# Recognition of an FDX-ACB domain by a nanobody

The target is the FDX-ACB domain of the chloroplastic phenylalanine–tRNA ligase beta subunit from Phaeodactylum tricornutum.

Target sequence: SVYPKIVKDLSFIIKKNIKFDELEKIIYANGTEFLSQINLLDDYKGEFIPEKHTSLCLQLTFQSNKKTLENKEIDRIVKNLKRVLELKVQAILR

Starting nanobody, numbered sequentially along the chain: DVQLVESGGGLVQPGGSLRLSCAASGFLFGIILQGWFRQAPGKEREFIGSIGYTGGIKFYAVSEKGRFTISRDNSKNTLYLQMNSLRPEDTAVYYCAAMVVINGKFRIYWGQGTLVTVSS

A model of the two together, with the target as the first chain:
């Protein structure tokens, strides 16, 4: 049996030299046991983006094997993820 | 959709100053970055600078050499470009732009532009 998933999008700008694997490791380490999947939705490097930076939009999927997750609970996790990304990789977020 | 409307363009003498405004409306929650570009006749569009949605982080093209300042008024959803020490080669149509995230995709919205003419 599978409880409903909660999907959240996370968009930010980071330096180009940060590898996706490194980014994934940071997000999984701070997403709790509920974070089950990270998908890259978009990767933009056009004329608007600061030099040596790229823009990423990630889809984060949360799910529990034991309960139906609440959006409020997941929002707190995502808020913490944003803070960690700002601190560890100097992400520019909304 | 995001709508961007530039204003403040006009005729100014060399050495003068001008402040451009860009009013944003529509889907503002998706905006992550805003910026200014310009296009002189017969030339490619040129990046001037950009600013993060919260107003704290700014990026400028090296060619501007400190003459231009980008700022935002969050209460009015308005982006500004302060241009000082203007030269004839600054004559161009100036465009406001916004990078927006919609349904997991980045999209760029452009204003219609405002003409700045620097001449005696």
């Amino acid at each position: 049996s599978v409880y409903p998933k909660i999907v959240k999008d996370l968009s930010f700008i980071i330096k180009k030299n940060i590898k996706f694997d490194e980014l994934e490791k940071i997000i999984y380490a701070n997403g709790t046991e509920f974070l089950s999947q990270i998908n890259l939705l978009d990767d933009y490097k056009g004329e608007f983006i600061p030099e040596k930076h790229t823009s990423l939009c990630l889809q984060l999927t949360f799910q529990s094997n034991k309960k139906t997750l609440e959006n409020k609970e997941i929002d707190r996790i995502v808020k913490n993820l944003k803070r960690v990304l700002e601190l560890k990789v100097q992400a520019i977020l909304r | 959709d995001v709508q961007l409307v530039e204003s403040g363009g006009g005729l100014v003498q060399p050495g003068g100053s001008l402040r451009l405004s860009c009013a944003a409306s529509g889907f503002l929650f998706g905006i992550i970055l805003q910026g200014w570009f310009r296009q002189a006749p017969g030339k490619e569009r040129e990046f001037i600078g950009s600013i993060g949605y919260t107003g704290g982080i700014k990026f400028y093209a090296v060619s501007e050499k400190g003459r231009f300042t980008i700022s935002r008024d969050n209460s009015k959803n308005t982006l500004y470009l302060q241009m000082n020490s203007l030269r004839p080669e600054d004559t161009a149509v100036y465009y406001c732009a916004a990078m927006v995230v919609i349904n997991g995709k980045f999209r760029i919205y452009w204003g219609q532009g405002t003409l700045v003419t620097v001449s005696s």

All structures and binding outcomes here are computed predictions, not measurements.

## The CDR2 and CDR3 flanks

The first mutant is Phe59→Met/Gly104→Leu. In the starting binder, Phe59 of CDR2 rests against target Pro50, His53 and Ile92, while Gly104 of CDR3 grazes target Asp9, Leu41, Asp42 and Cys57. The predicted consequence is greatly weakened binding. No reliable bound arrangement emerges, so contacts cannot say whether the lost ring or the replaced glycine is responsible. The starting design remains the incumbent, the best so far.

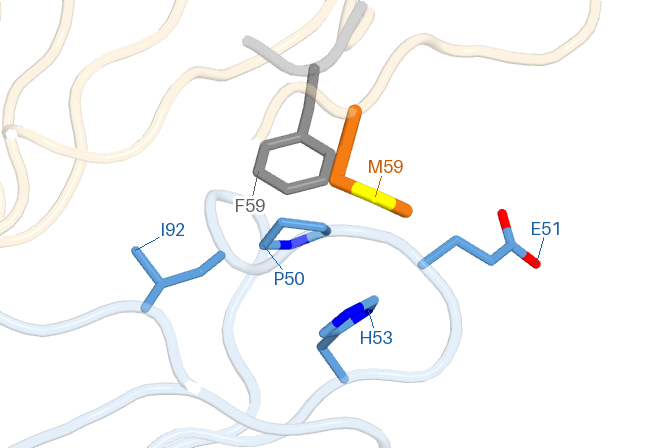
Phe59→Met near target Pro50, Glu51, His53 and Ile92, with the old side chain gray, the new one orange and target residues blue. Only one of the repeated predictions is pictured each time, with dashes for its possible hydrogen bonds; only those that persist from model to model count as bonds in the text.

## CDR1 and the target's C-terminus

Gly30→Gln adds a side chain where the binder only brushes Arg94, the target's last residue. This variant is predicted to bind about as well as the incumbent. Glutamine makes the same marginal contact, apparently adding nothing useful, and is not kept.

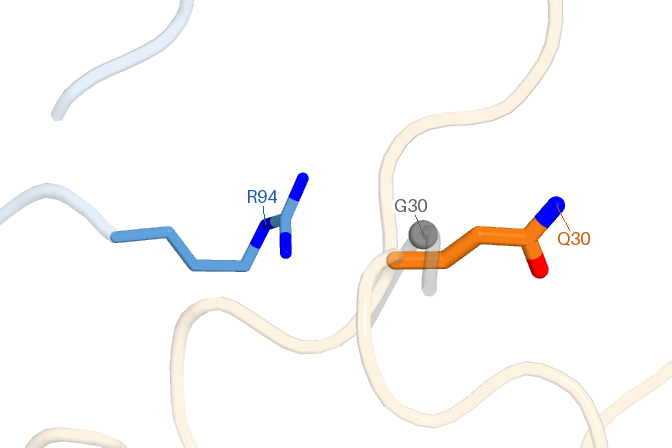
Gly30→Gln beside target Arg94.

Phe29→Asp/Ile32→Phe alters a residue whose backbone hydrogen-bonds to target Arg94 and another that lies on target Ser11 and Phe12. The computed verdict is stabilizing for binding, and this mutant becomes the incumbent. Asp29 keeps the backbone bond, while Phe32 also reaches target Ile13 and Arg94. Binder Phe47 and Ser50 gain contacts with the target's Glu47–Phe48 loop, though binder Leu33 leaves target Ile13 and Val101 leaves target Ser11. The ring plausibly fills more space, and aspartate may complement arginine's charge, but neither swap is isolated.

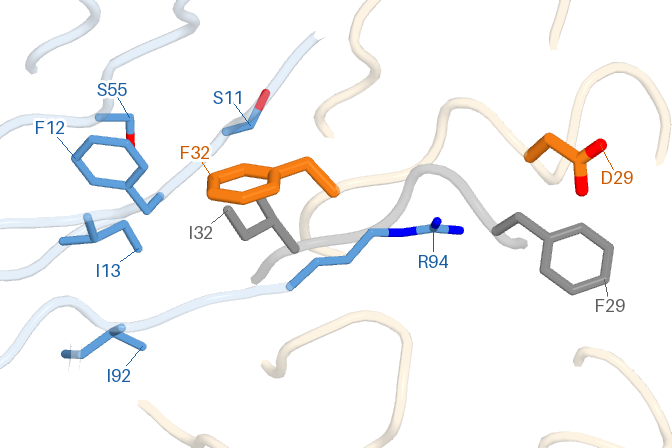
Phe29→Asp/Ile32→Phe with target Ser11, Phe12, Ile13 and Arg94.

In Phe32→Tyr/Leu33→His, that ring on target Ser11, Phe12, Ile13 and Arg94 acquires a hydroxyl, and the leucine against target Phe48 turns polar. The variant is expected to bind worse and is dropped. Tyr32 hydrogen-bonds to the target backbone at Phe12, Ile13 and Ile92, and His33 touches target Ile13 and Phe48, but the recent gains of binder Phe47 and Ser50 vanish. The new bonds may not repay the cost of stripping water from polar groups.

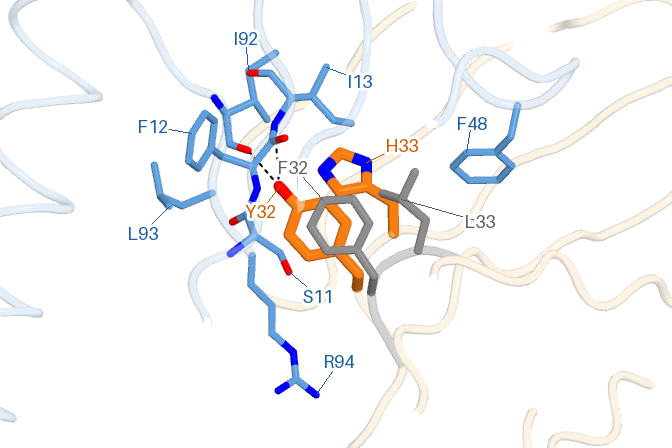
Phe32→Tyr/Leu33→His among target Phe12, Ile13, Phe48 and Ile92.

## The target's strands and the Phe48 loop

Phe106→Tyr modifies a CDR3 ring that sits on target Asp42, Tyr44, Ser55, Leu56 and Cys57, with its backbone bonded to Asp42. With this swap, predicted affinity decreases, and the incumbent stands. Tyrosine retains those contacts and adds hydrogen bonds to target Ser55 and the Leu56 backbone, while binder Thr54 loses its bond to target Arg94. Burying the hydroxyl probably costs more than its bonds return.

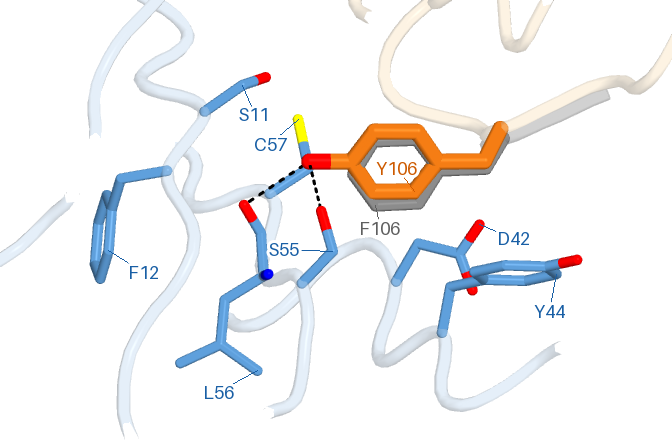
Phe106→Tyr against target Asp42, Tyr44, Ser55, Leu56 and Cys57.

Thr54→Ile replaces the CDR2 residue that hydrogen-bonds to the backbone of target Arg94. The binder carrying it roughly matches the incumbent in modelled binding. Isoleucine leans on Arg94 instead, suggesting an even trade of polar for nonpolar contact. Threonine stays.

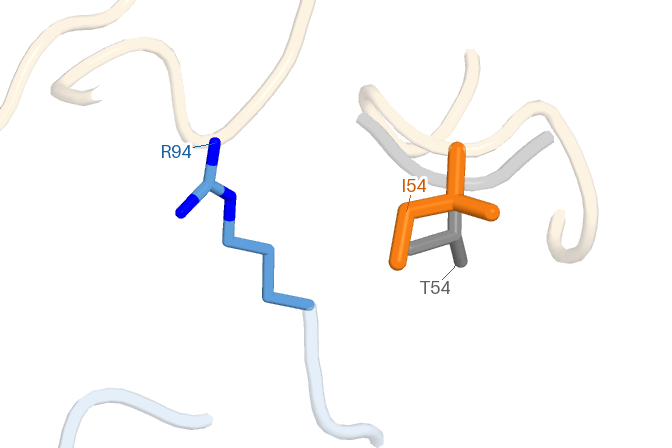
Thr54→Ile beside target Arg94.

Ile31→Asp/Ser50→Gln involves further hydrogen bonds: the binder's Ile31 backbone bonds to target Arg94, and its Ser50 to the backbone of target Phe48. Weakened binding is the predicted result, and neither swap is retained. Both bonds disappear, although Gln50 still touches Phe48, and binder Phe32 loses target Ser11, Phe12 and Ile13. The new charge may displace CDR1, or glutamine may be too long for serine's bond.

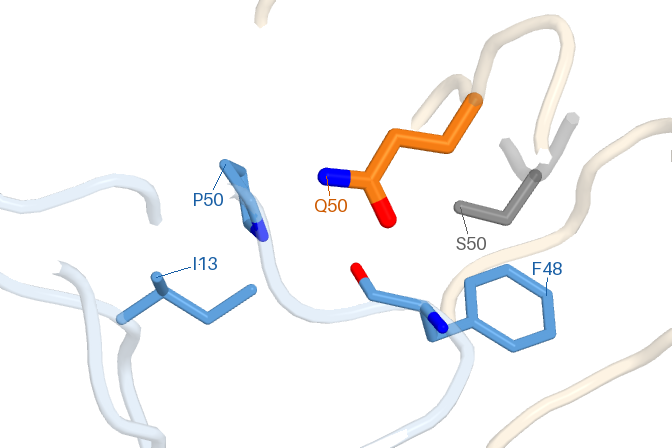
Ser50→Gln near target Ile13, Phe48 and Pro50.

Gly55→Val/Met99→Leu changes a CDR2 glycine with no persistent target contact and a CDR3 methionine lying on target Tyr44 and Phe48. The mutant is a stronger predicted binder and becomes the incumbent. Val55 meets target Arg94 through packing and a backbone-to-backbone hydrogen bond, while Leu99 keeps methionine's partners. Binder Phe32 gains target Ser55, Thr54 rearranges its bond to Arg94, and Tyr53 loses contact with that arginine. Valine may steady the loop, and leucine has less flexibility to surrender than methionine; either could contribute.

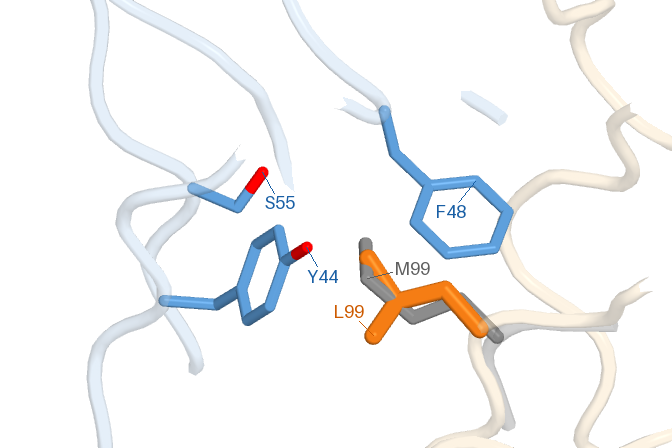
Met99→Leu with target Tyr44, Phe48 and Ser55.

## Around target Arg94

Gly52→Thr enlarges a CDR2 residue that only skims target Arg94. The swap is computed to stabilize binding and is carried forward. Thr52 now presses against Arg94, binder Tyr53 returns to it, and the backbone of binder Leu28 bonds to it. A small branched side chain seems to fill a gap and help both loops close around the arginine.

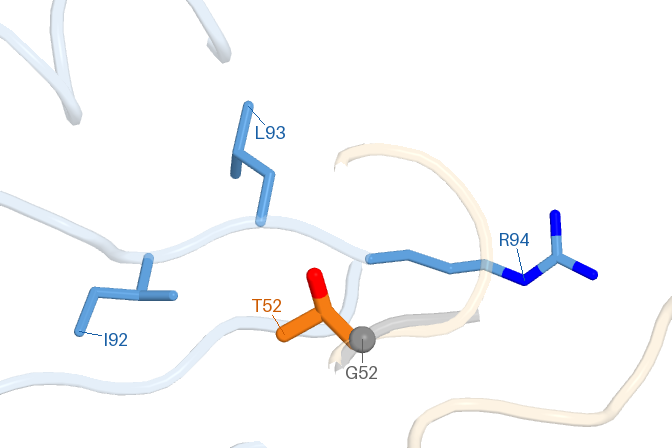
Gly52→Thr beside target Ile92, Leu93 and Arg94.

Leu28→Tyr/Ala98→Ser replaces that leucine, bonded through its backbone to target Arg94, and an alanine at the fringe of target Phe48. The variant is expected to bind about equally and is not adopted. Tyr28 has no lasting target contact, Ser98 stays peripheral, and binder Leu33 picks up target Ile13. The Leu28 bond appears dispensable.

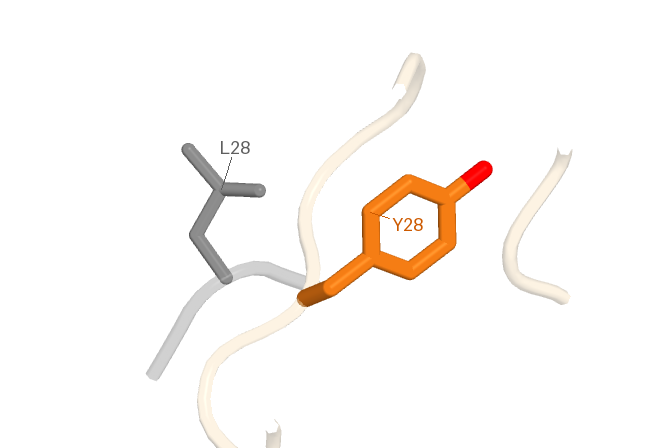
Leu28→Tyr, with no target residue near enough to draw.

## The surface around target Tyr44 and Phe48

In Thr54→Tyr/Phe106→Arg, the outgoing threonine hydrogen-bonds to target Arg94, and the phenylalanine covers target Asp42 to Tyr44 and Ser55 to Cys57. Predicted affinity falls sharply, leaving the incumbent in place. Arg106 forms a salt bridge with target Asp42 and a hydrogen bond to Ser55, but gives up the backbone bond and target Asp43, Leu56 and Cys57. Tyr54 touches Arg94 without bonding. Charge pairing seems a poor substitute for the ring's broad fit, though both swaps may contribute.

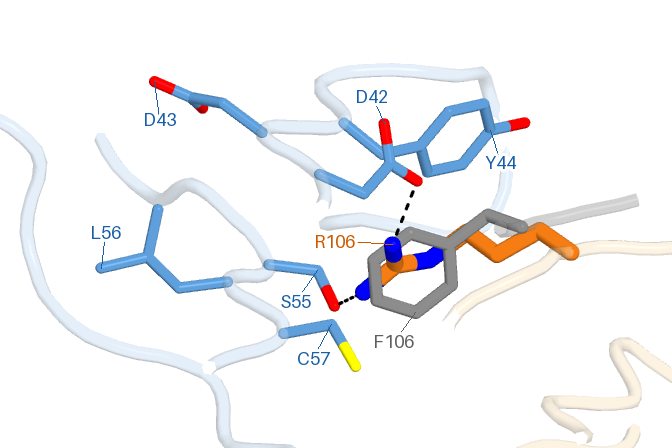
Phe106→Arg over target Asp42 to Tyr44 and Ser55 to Cys57.

Leu99→Arg puts a charge where leucine contacts target Tyr44 and Phe48. This binder falls far short of the incumbent in modelled binding and is discarded. Arg99 keeps both aromatic partners and hydrogen-bonds to target Ser55, but binder Phe106 loses target Asp43 and Tyr44. The likely costs are a charge in nonpolar surroundings and a disturbed neighbor.

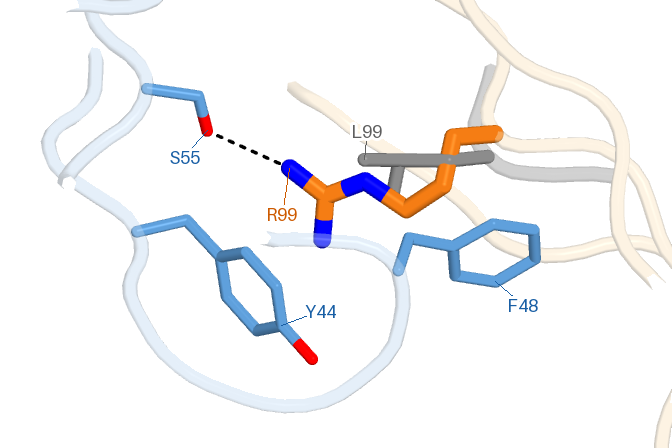
Leu99→Arg with target Tyr44, Phe48 and Ser55.

Leu33→Ile moves the branch point of a side chain resting on target Phe48. The predicted consequence is preserved binding, so leucine stays. Ile33 still meets Phe48, suggesting that either isomer serves, although binder Leu28 and Tyr53 let go of target Arg94.

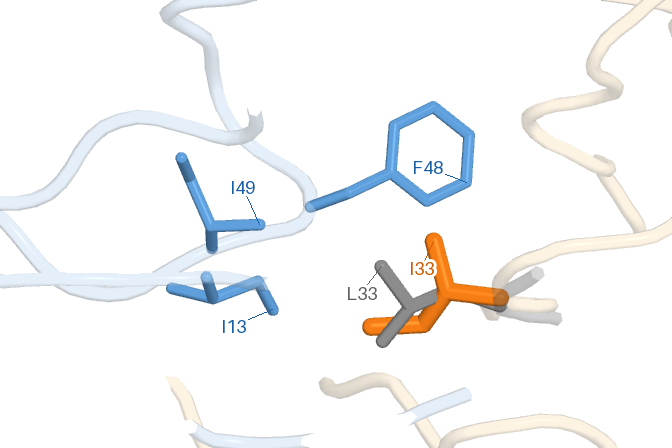
Leu33→Ile near target Ile13, Phe48 and Ile49.

Thr52→Trp/Gly104→Ile enlarges the threonine against target Arg94 and the glycine that grazes target Asp9, Leu41, Asp42 and Cys57. The mutant is a much weaker predicted binder and is set aside. Trp52 spreads over target Ile13 and Ile92 to Arg94, bonding to the Leu93 backbone, and Ile104 contacts target Asp9, Leu41 and Cys57. However, binder Leu28 and Val55 lose their bonds to Arg94, and Tyr53 its packing. Tryptophan may pry these loops away, or position 104 may need glycine's backbone freedom, which would also fit the first mutant.

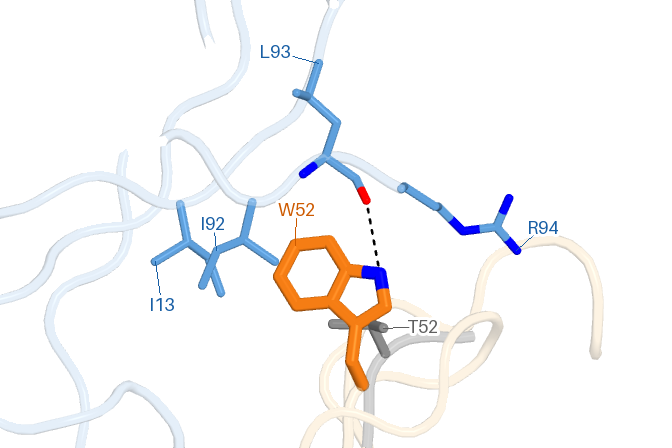
Thr52→Trp among target Ile13, Ile92, Leu93 and Arg94.

Leu33→Trp/Phe106→Met adds a ring against target Phe48 and removes the one spanning the target's Asp42 and Ser55 strands. The computed verdict is strongly destabilizing for binding, and the incumbent holds. Trp33 extends to target Ile13, Ile49 and Pro50, while binder Phe59 loses Ile13. Met106 keeps the backbone bond but no longer lies against target Asp42 and Asp43. Crowding at 33 and thinner coverage at 106 are both plausible causes.

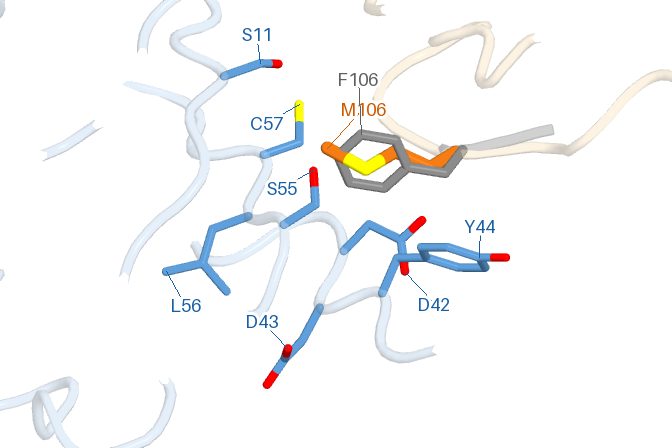
Phe106→Met with target Asp42, Asp43, Tyr44 and Ser55 to Cys57.

## Neighbors of target Arg94, Phe48 and Ile92

Leu28→Ile alters a CDR1 residue whose backbone bonds to target Arg94. The variant is predicted to bind about equally and is not kept. Ile28 only brushes the arginine, again implying that this bond contributes little.

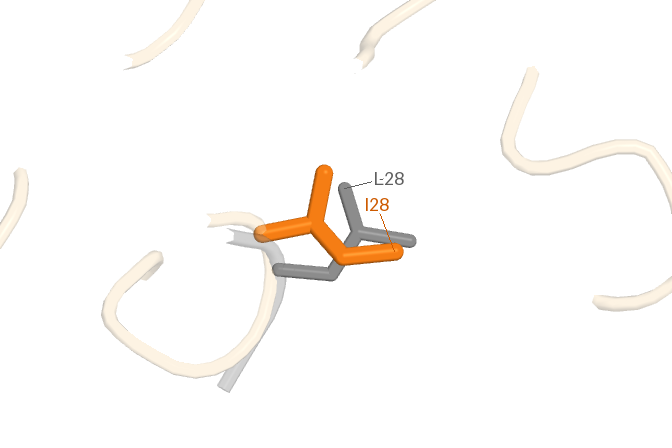
Leu28→Ile, with no target residue within drawing range.

Tyr53→Trp widens a CDR2 ring lying against target Arg94. Affinity is expected to stay put, and tyrosine remains. Tryptophan touches the same residue, its extra surface apparently finding no new partner.

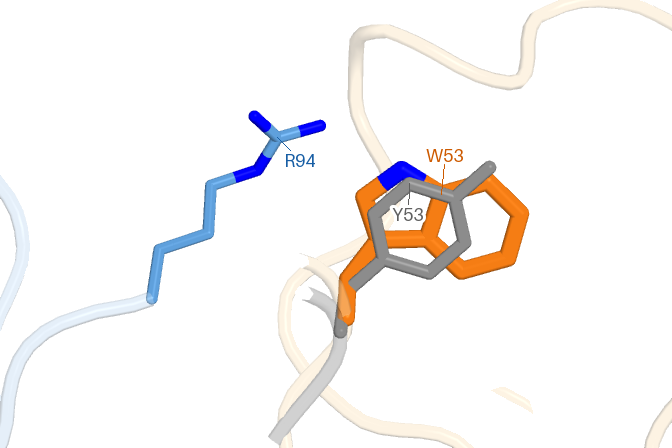
Tyr53→Trp beside target Arg94.

Ala98→Phe places a large ring where alanine scarcely reaches target Phe48. The resulting binder is about level with the incumbent in computed binding and does not replace it. Phe98 remains marginal, probably pointing away from the interface. Binder Phe32 gains target Ser55, while Leu28 and Tyr53 release target Arg94.

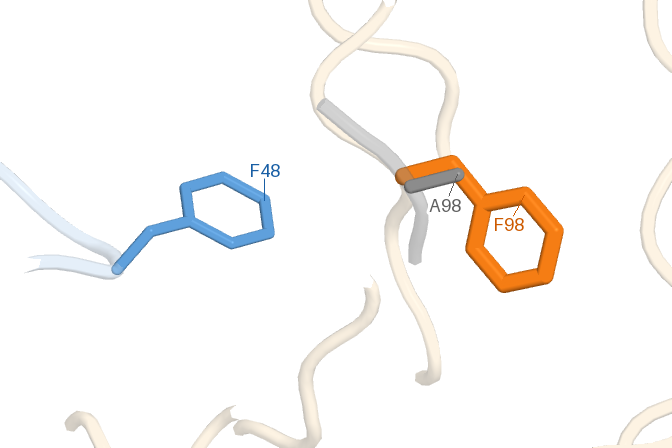
Ala98→Phe near target Phe48.

Ile57→Leu/Ala98→Ile reshapes the CDR2 side chain on target Ile92, along with the same alanine near target Phe48. The predicted consequence is weakened binding, and both swaps are dropped. Leu57 hardly reaches Ile92, Ile98 stays peripheral, and binder Leu28 and Asp29 lose their backbone bonds to target Arg94. Since position 98 tolerates serine and phenylalanine, suspicion falls on Leu57, although an effect of isoleucine's branching at 98 is not excluded.

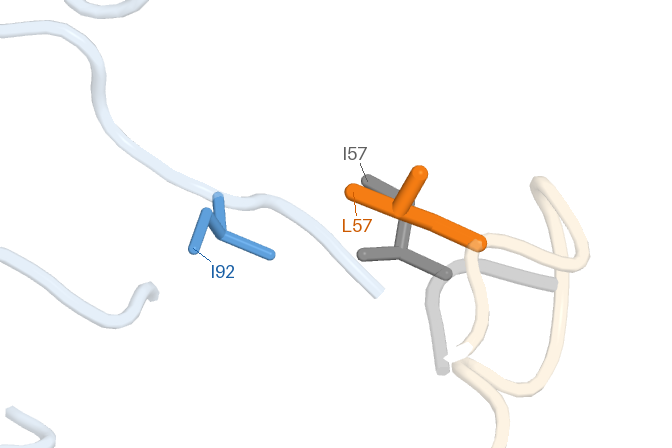
Ile57→Leu beside target Ile92.

## The whole interface

The best design overall carries Phe29→Asp/Ile32→Phe/Gly52→Thr/Gly55→Val/Met99→Leu. It is predicted to bind far better than the start, with a confidently modelled interface.

Final sequence: DVQLVESGGGLVQPGGSLRLSCAASGFLDGIFLQGWFRQAPGKEREFIGSITYTVGIKFYAVSEKGRFTISRDNSKNTLYLQMNSLRPEDTAVYYCAALVVINGKFRIYWGQGTLVTVSS

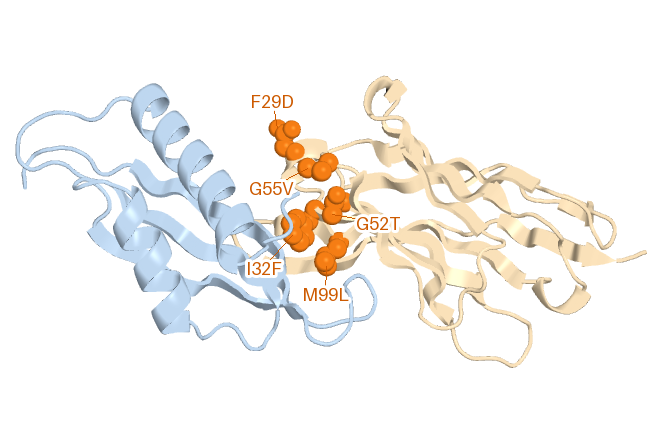
The final complex, with the target pale blue, the binder pale orange and side chains that differ from the start as orange spheres.

The predictions favor a binder that surrounds target Arg94 and covers the adjoining strands and Phe48 loop with nonpolar side chains. Arg94 is held by backbone bonds from binder Asp29, Ile31 and Val55, with a compact threonine at 52, the only swap to improve predicted binding on its own. Phenylalanine is favored at binder position 32, over target Ser11 to Ile13, and at 106, across the target's Asp42 and Ser55 strands. Medium aliphatic residues suit binder positions 33 and 99 beside target Phe48, where the binder's Phe37, Phe47 and Ile108 also pack. Binder Ser50, Ile57, Phe59 and Gly104 seem best retained, although that evidence comes from paired swaps. Positions 28, 30, 53, 54 and 98 accept some variation without gain.

The predictions disfavor arginine at 99, tyrosine at 106, and combinations that make 32 and 33 polar, put tryptophan at 33 or 52, or remove the ring at 106. Several such mutants add hydrogen bonds or a salt bridge and still lose predicted affinity. On this surface, the favored additions are modest ones that leave the main nonpolar packing intact.